# A nanobody against the UPF0102 protein DFJ65_1685

A phenylalanine in a surface loop marked this site on DFJ65_1685, a UPF0102 protein from Dermacoccaceae. All structures and binding effects described here were computed, and none of the binders was made or assayed.

Target: MDEEMTRHRRSLGAQGEEIAADYLRSLDWSLLERNWRCNEGELDMIAYDCETGAVVAVEVKTRNTAHFGRPVEHVGQDKIDRVHRLVRRWLYEQGLFAREVRVDLIGIVLVDDAVVDLEHLRDIA

Starting nanobody: EVKLVESGGGLVQPGGSLRLSCAASGSPVSKMLVGWYRQTPGKQRDLVADIEPFGLIKYGDSVKGRFTISRDNTKNTVYLQMNSLKPEDTAVYYCYGPPTPDLDYWGQGTQVTVSS

The predicted pose of the binder on its target:
């Protein structure tokens, strides 16, 4: 499969993650990691919020229609707790100190390759 | 094992300058919070300045504009440049670096005395 065809087959989630990355860069946040995995799970993005000094696990939810509820409405506490544990594991593996650790959620509605909505929920519990 | 070794303290006249050094071993200063606290007898340690891995710096209110913290990653050392020193800056200065939530590392302290 050639390189051009592979790029055109990116999943909705992969497209959403690129949009989220561009959004975070527009905030002057530093992207530290993308699509990190370990034997206990995965993280979409890890970023540094230079205004608060927090290392932030950013989870991205993307969908291709506006007729359902907001993408962020279906995130349960178990997932949030798991993301917190995973980012602390990542910090440990990097040998990196973080004064504050946070979980954020970005919800994106993408219709016909156009961003119809982007919502950034900070510090979700 | 992380170790922090301070140097550069001494006796200086009011209005003078000193530079303190905190040499770290066992972990890169680029991955740590490293800072300076100072203590006078009978008082709690007060934050002077610290620097985080990604460069965010905090200063204590009484030293803003007079003191500068900096980091040299190739020497694994954090510096505190102290200008316009006043007698109230007299204290023992401690280098501080908590590389993990469970463990705080403190240097042995270096005396700074500002007196005419």
């Amino acid at each position: 499969m050639d390189e051009e065809m592979t790029r055109h087959r990116r999943s909705l989630g992969a497209q959403g993650e690129e949009i989220a990355a561009d959004y975070l860069r527009s905030l002057d946040w530093s992207l530290l990691e993308r699509n990190w995995r370990c034997n206990e799970g995965e993280l979409d993005m890890i970023a540094y919020d230079c205004e608060t000094g927090a290392v932030v696990a950013v989870e991205v939810k993307t969908r291709n229609t506006a007729h359902f509820g907001r993408p962020v409405e279906h995130v349960g506490q178990d997932k949030i707790d798991r993301v917190h544990r995973l980012v602390r594991r990542w910090l440990y593996e990097q040998g990196l100190f973080a004064r504050e650790v946070r979980v954020d959620l970005i919800g994106i509605v993408l219709v016909d390759d156009a961003v119809v909505d982007l919502e950034h929920l900070r510090d979700i519990a | 094992e992380v170790k922090l070794v301070e140097s550069g303290g001494g006796l200086v006249q009011p209005g003078g300058s000193l530079r303190l050094s905190c040499a770290a071993s066992g972990s890169p200063v680029s991955k740590m919070l490293v800072g300076w606290y100072r203590q006078t007898p009978g008082k709690q340690r007060d934050l002077v300045a610290d620097i985080e891995p990604f460069g965010l710096i905090k200063y204590g209110d009484s030293v803003k504009g007079r003191f500068t913290i900096s980091r040299d990653n190739t020497k694994n050392t954090v510096y505190l440049q102290m200008n316009s020193l006043k007698p109230e800056d007299t204290a023992v200065y401690y280098c501080y670096g908590p590389p993990t939530p469970d463990l705080d590392y403190w240097g042995q302290g270096t005396q700074v005395t500002v007196s005419s």

Numbering runs sequentially along each chain. That phenylalanine, target Phe97, shared its loop with Leu96 and Arg99, near strand residues Leu32 and Tyr48. The nanobody met the loop with Lys31 and Leu33 of CDR1, Asp50, Glu52, Pro53 and Lys58 of CDR2, and Pro98 of CDR3, while its Phe54 reached the strands. Each mutant was built on and compared with the best design so far, the parent.

## CDR1 and CDR2 at the target loop

K31L+E52S scored below the parent in the prediction. Binder Lys31 had lain against target Leu96 and hydrogen-bonded to the backbones of Gln94 and Phe97, while Glu52 formed a salt bridge with target Arg99. The mutant had no reliable pose, perhaps because serine cannot supply that charge pairing, though either substitution could have been responsible.

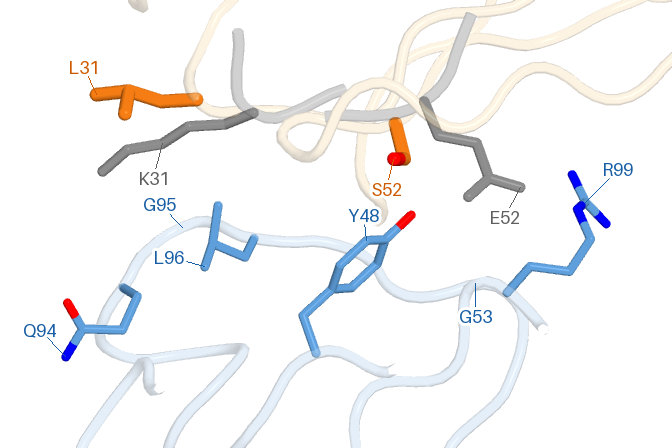
K31L+E52S near target Gln94, Leu96 and Arg99, with old side chains gray, new ones orange and target residues blue. Here and below, any dashes link polar atoms that lie close in one sampled model; the text follows the consensus of the predictions, so the two can differ.

L33W+E52W+F54H was predicted to diminish binding. Binder Leu33 had rested on target Phe97 and Arg99, and Phe54 on Leu32, Tyr48 and Leu96. The mutant could not be placed with confidence; added bulk, the missing acid and a more polar ring were all plausible causes.

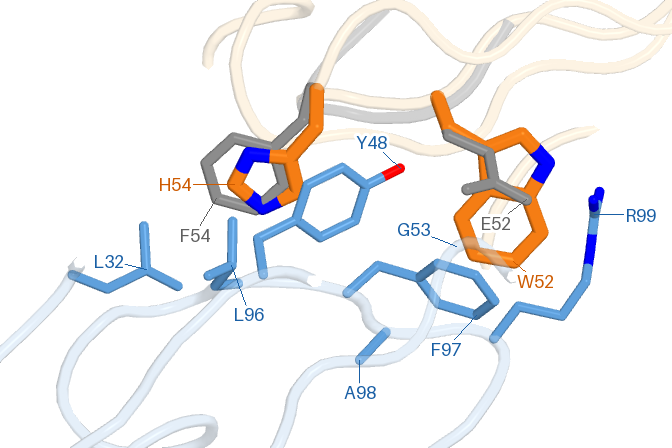
E52W+F54H laid onto the earlier pose, near target Leu32, Tyr48 and Arg99.

## CDR3 and the hydrophobic patch

With P99R, predicted binding was improved, and the mutant became the parent. Binder Pro99 had made no stable contact, and the arginine only grazed target Phe97, so contacts did not explain the gain.

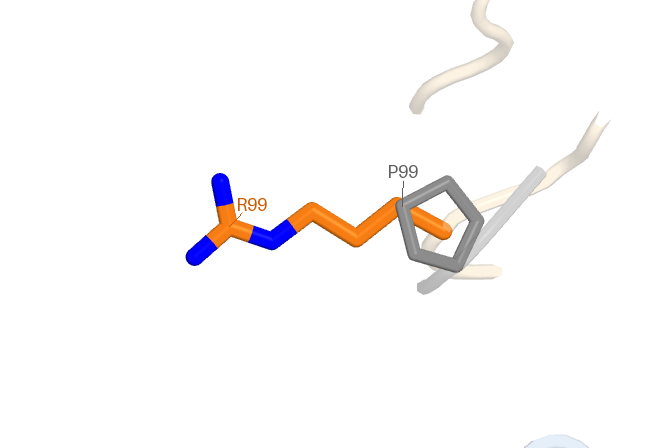
P99R, with no target residue close enough to be drawn.

K31S+D50T+F54Q came out behind in the prediction. Binder Asp50 had been salt-bridged to target Arg99, whereas Thr50 found no lasting partner. The nanobody adopted a different pose, with Gln54 against target Ile19, Asp22, Tyr23 and Val115, and Ser31 in a backbone hydrogen bond with Leu118. Changing these anchors together apparently undermined the original arrangement.

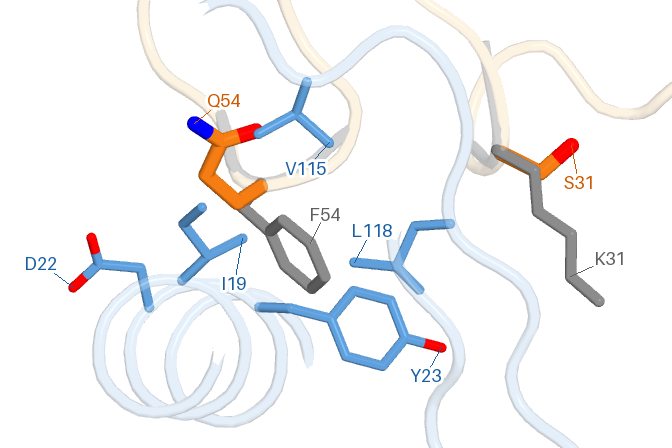
F54Q+K31S with the old binder laid onto the new pose, near target Ile19, Asp22, Tyr23, Val115 and Leu118.

Predicted affinity fell steeply with F54R, and no credible pose remained. The binder's phenyl ring had occupied the largely nonpolar patch of target Leu32, Tyr48 and Leu96, where a charged group would probably be hard to accommodate.

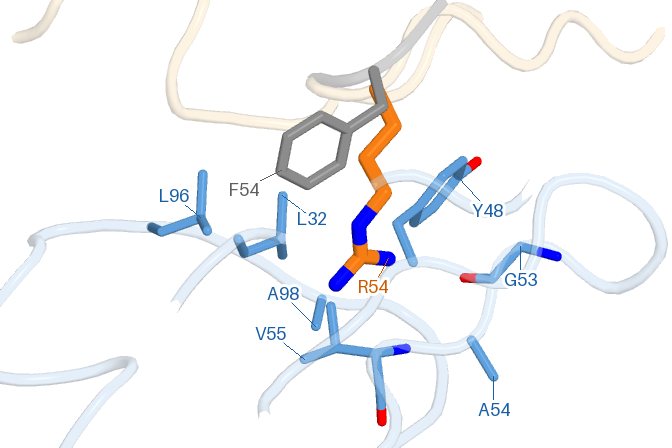
F54R laid onto the earlier pose, near target Leu32, Tyr48, Val55 and Leu96.

P98A was predicted to boost binding and was carried forward. Alanine kept the proline's contact with target Phe97, and binder Pro101 now packed against that ring as well. A smaller, less constrained residue may have let CDR3 settle around it.

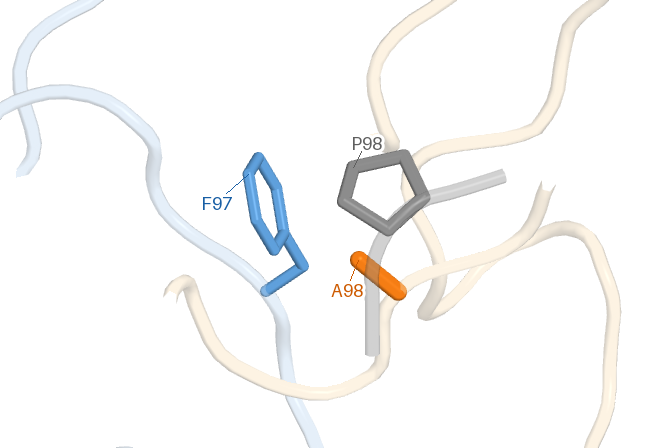
P98A beside target Phe97.

## Around target Phe97 and Arg99

L33E+R99N+P101F scored far below the parent in the prediction. Binder Leu33 and Pro101 had both lain against target Phe97, with binder Arg99 at the margin. The pose became uncertain. A carboxylate beside the aromatic ring or crowding by Phe101 could have contributed, but the effects were not separated.

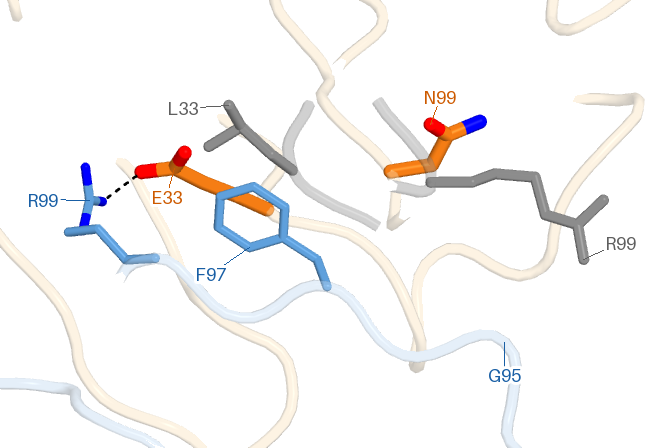
L33E+R99N near target Gly95, Phe97 and Arg99.

For E52R, predicted binding was greatly reduced, and the model found no dependable pose. The substitution put a positive charge where binder Glu52 had paired with target Arg99, presumably turning attraction into repulsion.

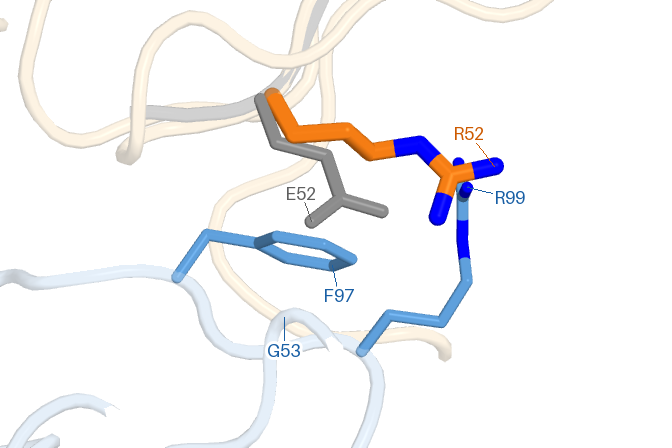
E52R laid onto the earlier pose, near target Gly53, Phe97 and Arg99.

A98L lowered predicted affinity. The leucine still packed on target Phe97, but binder Pro101 no longer did. Of proline, alanine and leucine at position 98, only the smallest was accompanied by the Pro101 contact, suggesting that space was limited.

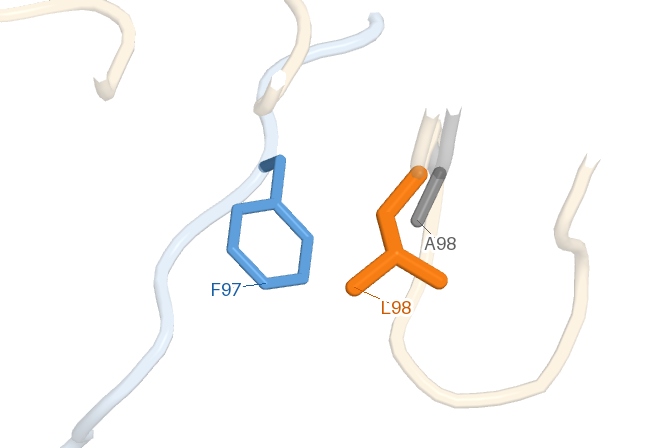
A98L beside target Phe97.

K31D+M32I+K58E came out far behind in the prediction, without a trustworthy pose. Binder Lys31 had stretched along target Gly95 and Leu96, Met32 had brushed Phe97, and Lys58 had sat close to the like-charged Arg99. Any benefit from reversing that charge may have been outweighed by the CDR1 changes, since a short aspartate cannot mimic lysine's long aliphatic stem.

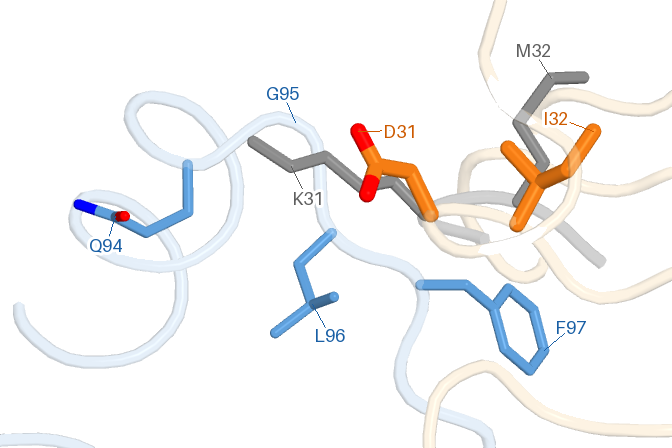
K31D+M32I near target Gln94, Gly95, Leu96 and Phe97.

## The strand patch and the interface rim

F54L was predicted to diminish binding severely. Leucine retained the contacts with target Leu32 and Tyr48 but lost Leu96. Hydrophobicity alone thus seemed insufficient, and the broader phenyl ring was probably needed to span strands and loop.

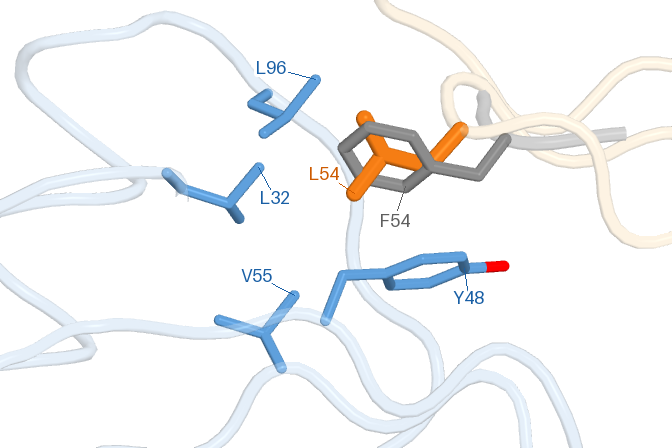
F54L among target Leu32, Tyr48, Val55 and Leu96.

Predicted affinity rose with K58N+T100S, which became the parent. Neutral binder Asn58 lightly touched target Arg99, and Ser100, like the threonine, only skimmed Phe97. Relief of charge repulsion was the likelier explanation, although neither substitution was examined alone.

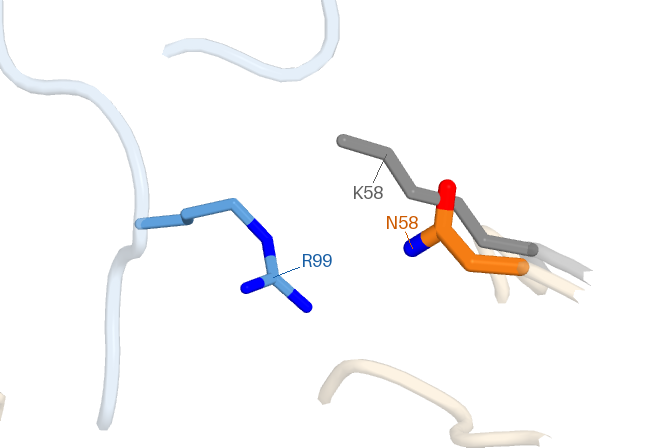
K58N beside target Arg99.

L56Q+R99Y scored below the parent in the prediction. Binder Gln56 kept faint contacts with target Tyr48 and Gly53 but not Thr52, and Tyr99 grazed Gly95, Leu96 and Phe97 as the arginine had. Binder Pro101 stopped packing on Phe97, which may have accounted for the decline.

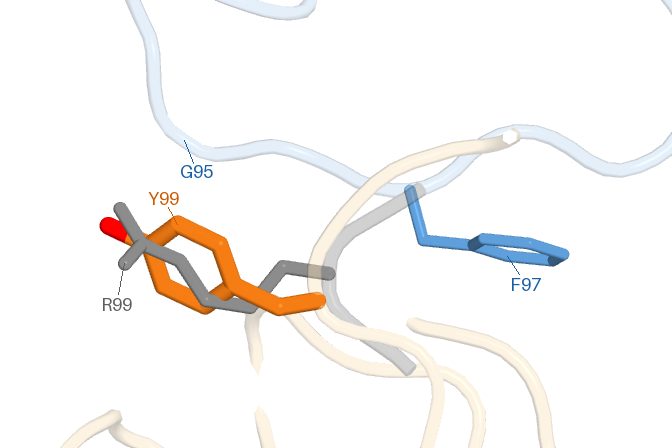
R99Y near target Gly95 and Phe97.

With L33V+S100T, predicted binding was sharply reduced and the pose was unresolved. Binder Leu33 had packed against target Phe97 and Arg99, while Ser100 was peripheral. Earlier parents had tolerated Thr100, so the shorter, β-branched valine was the more probable cause.

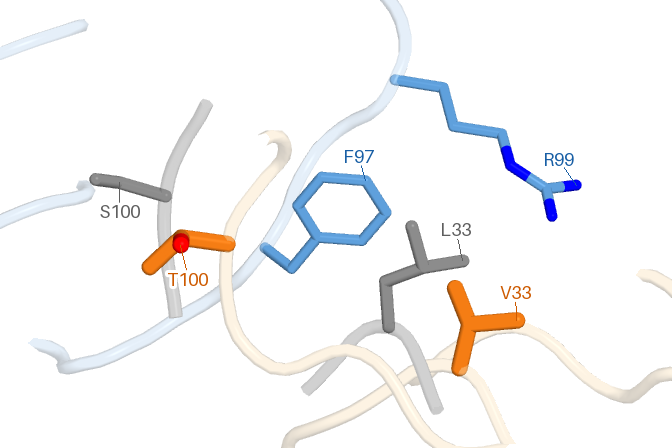
L33V+S100T near target Phe97 and Arg99.

## CDR2 and its neighbours

E52D+L56G+L103D came out ahead in the prediction and was retained. Binder Asp52 preserved the salt bridge and packing with target Arg99, and also packed against and hydrogen-bonded to Tyr48. Gly56, replacing a loosely engaged leucine, made a backbone hydrogen bond to that arginine. Binder Phe54 gained target Val55, Leu33 lost its packing on Arg99, and position 103 still had no steady contact. The smaller residues may have let CDR2 sit closer, but their individual contributions were unknown.

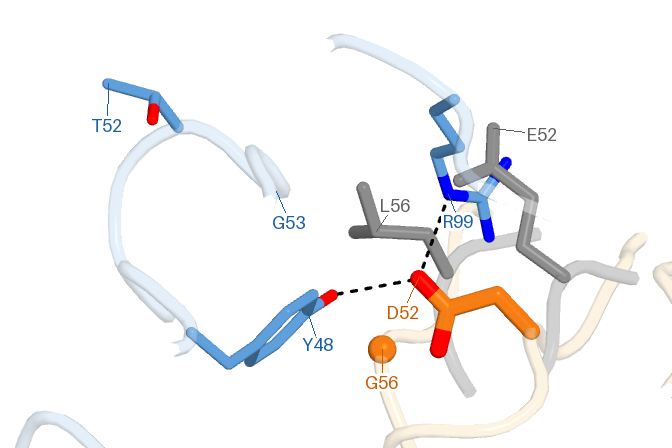
E52D+L56G near target Tyr48, Thr52, Gly53 and Arg99.

S30P left predicted binding essentially unchanged, and the parent was kept. Serine and proline both made only glancing contact with target Leu96, consistent with a position at the edge of the interface.

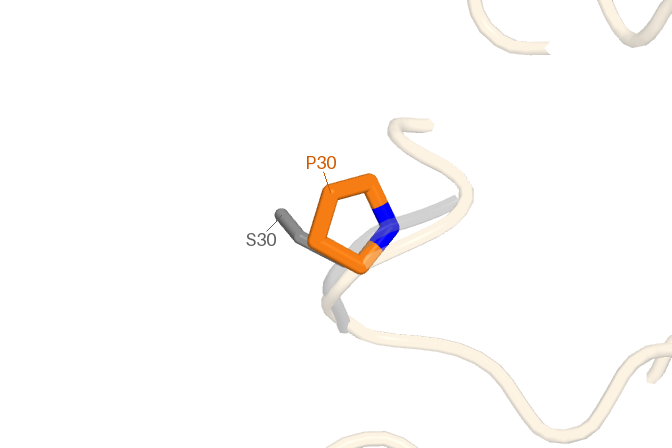
S30P, with no target residue close enough to be drawn.

Predicted affinity fell markedly with D50I+P53V+I57Q, and no convincing pose emerged. Binder Asp50 had paired with target Arg99, Pro53 had nestled against Leu96 and Phe97, and Ile57 had just reached Arg99. Loss of the salt bridge or of proline's hold on the loop shape could each have contributed.

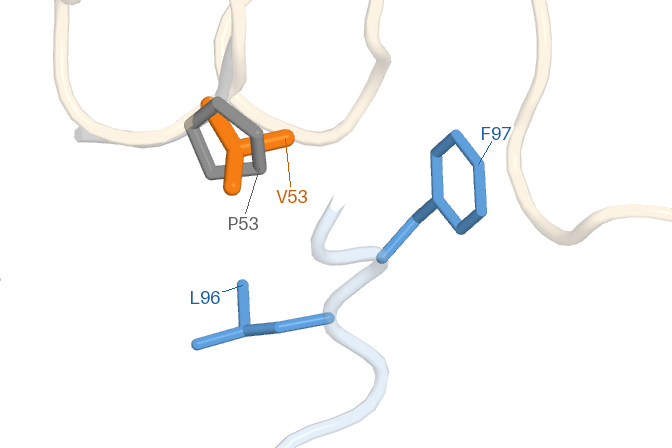
P53V beside target Leu96 and Phe97.

## What the target wants from a binder

The best design carried E52D+L56G+K58N+P98A+P99R+T100S+L103D. It scored far above the starting nanobody in the prediction, and its interface was modelled with confidence.

Final nanobody: EVKLVESGGGLVQPGGSLRLSCAASGSPVSKMLVGWYRQTPGKQRDLVADIDPFGGINYGDSVKGRFTISRDNTKNTVYLQMNSLKPEDTAVYYCYGARSPDDDYWGQGTQVTVSS

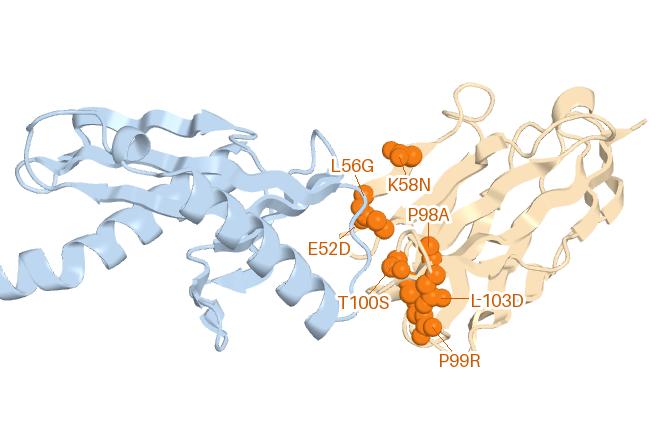
The final complex, with the target pale blue, the binder pale orange and side chains that differ from the start as orange spheres.

The predictions favored acidic partners for target Arg99 at binder positions 50 and 52, with Asp52 also engaging Tyr48. The best design paired these with a neutral residue at 58 and a glycine at 56 whose backbone bonded to the arginine. At binder position 54, the predictions favored phenylalanine, spanning target Leu32, Tyr48, Val55 and Leu96. Target Phe97 was best surrounded by nonpolar binder residues, namely Leu33, Pro53, a small Ala98 and Pro101, while binder Lys31 secured the adjoining backbone.

Single substitutions argued against a positive charge at binder position 52, arginine or leucine at 54, and added bulk at 98. Changes at 31, 33, 50 and 53 were also disfavored, though less conclusively, because they were made only in combination.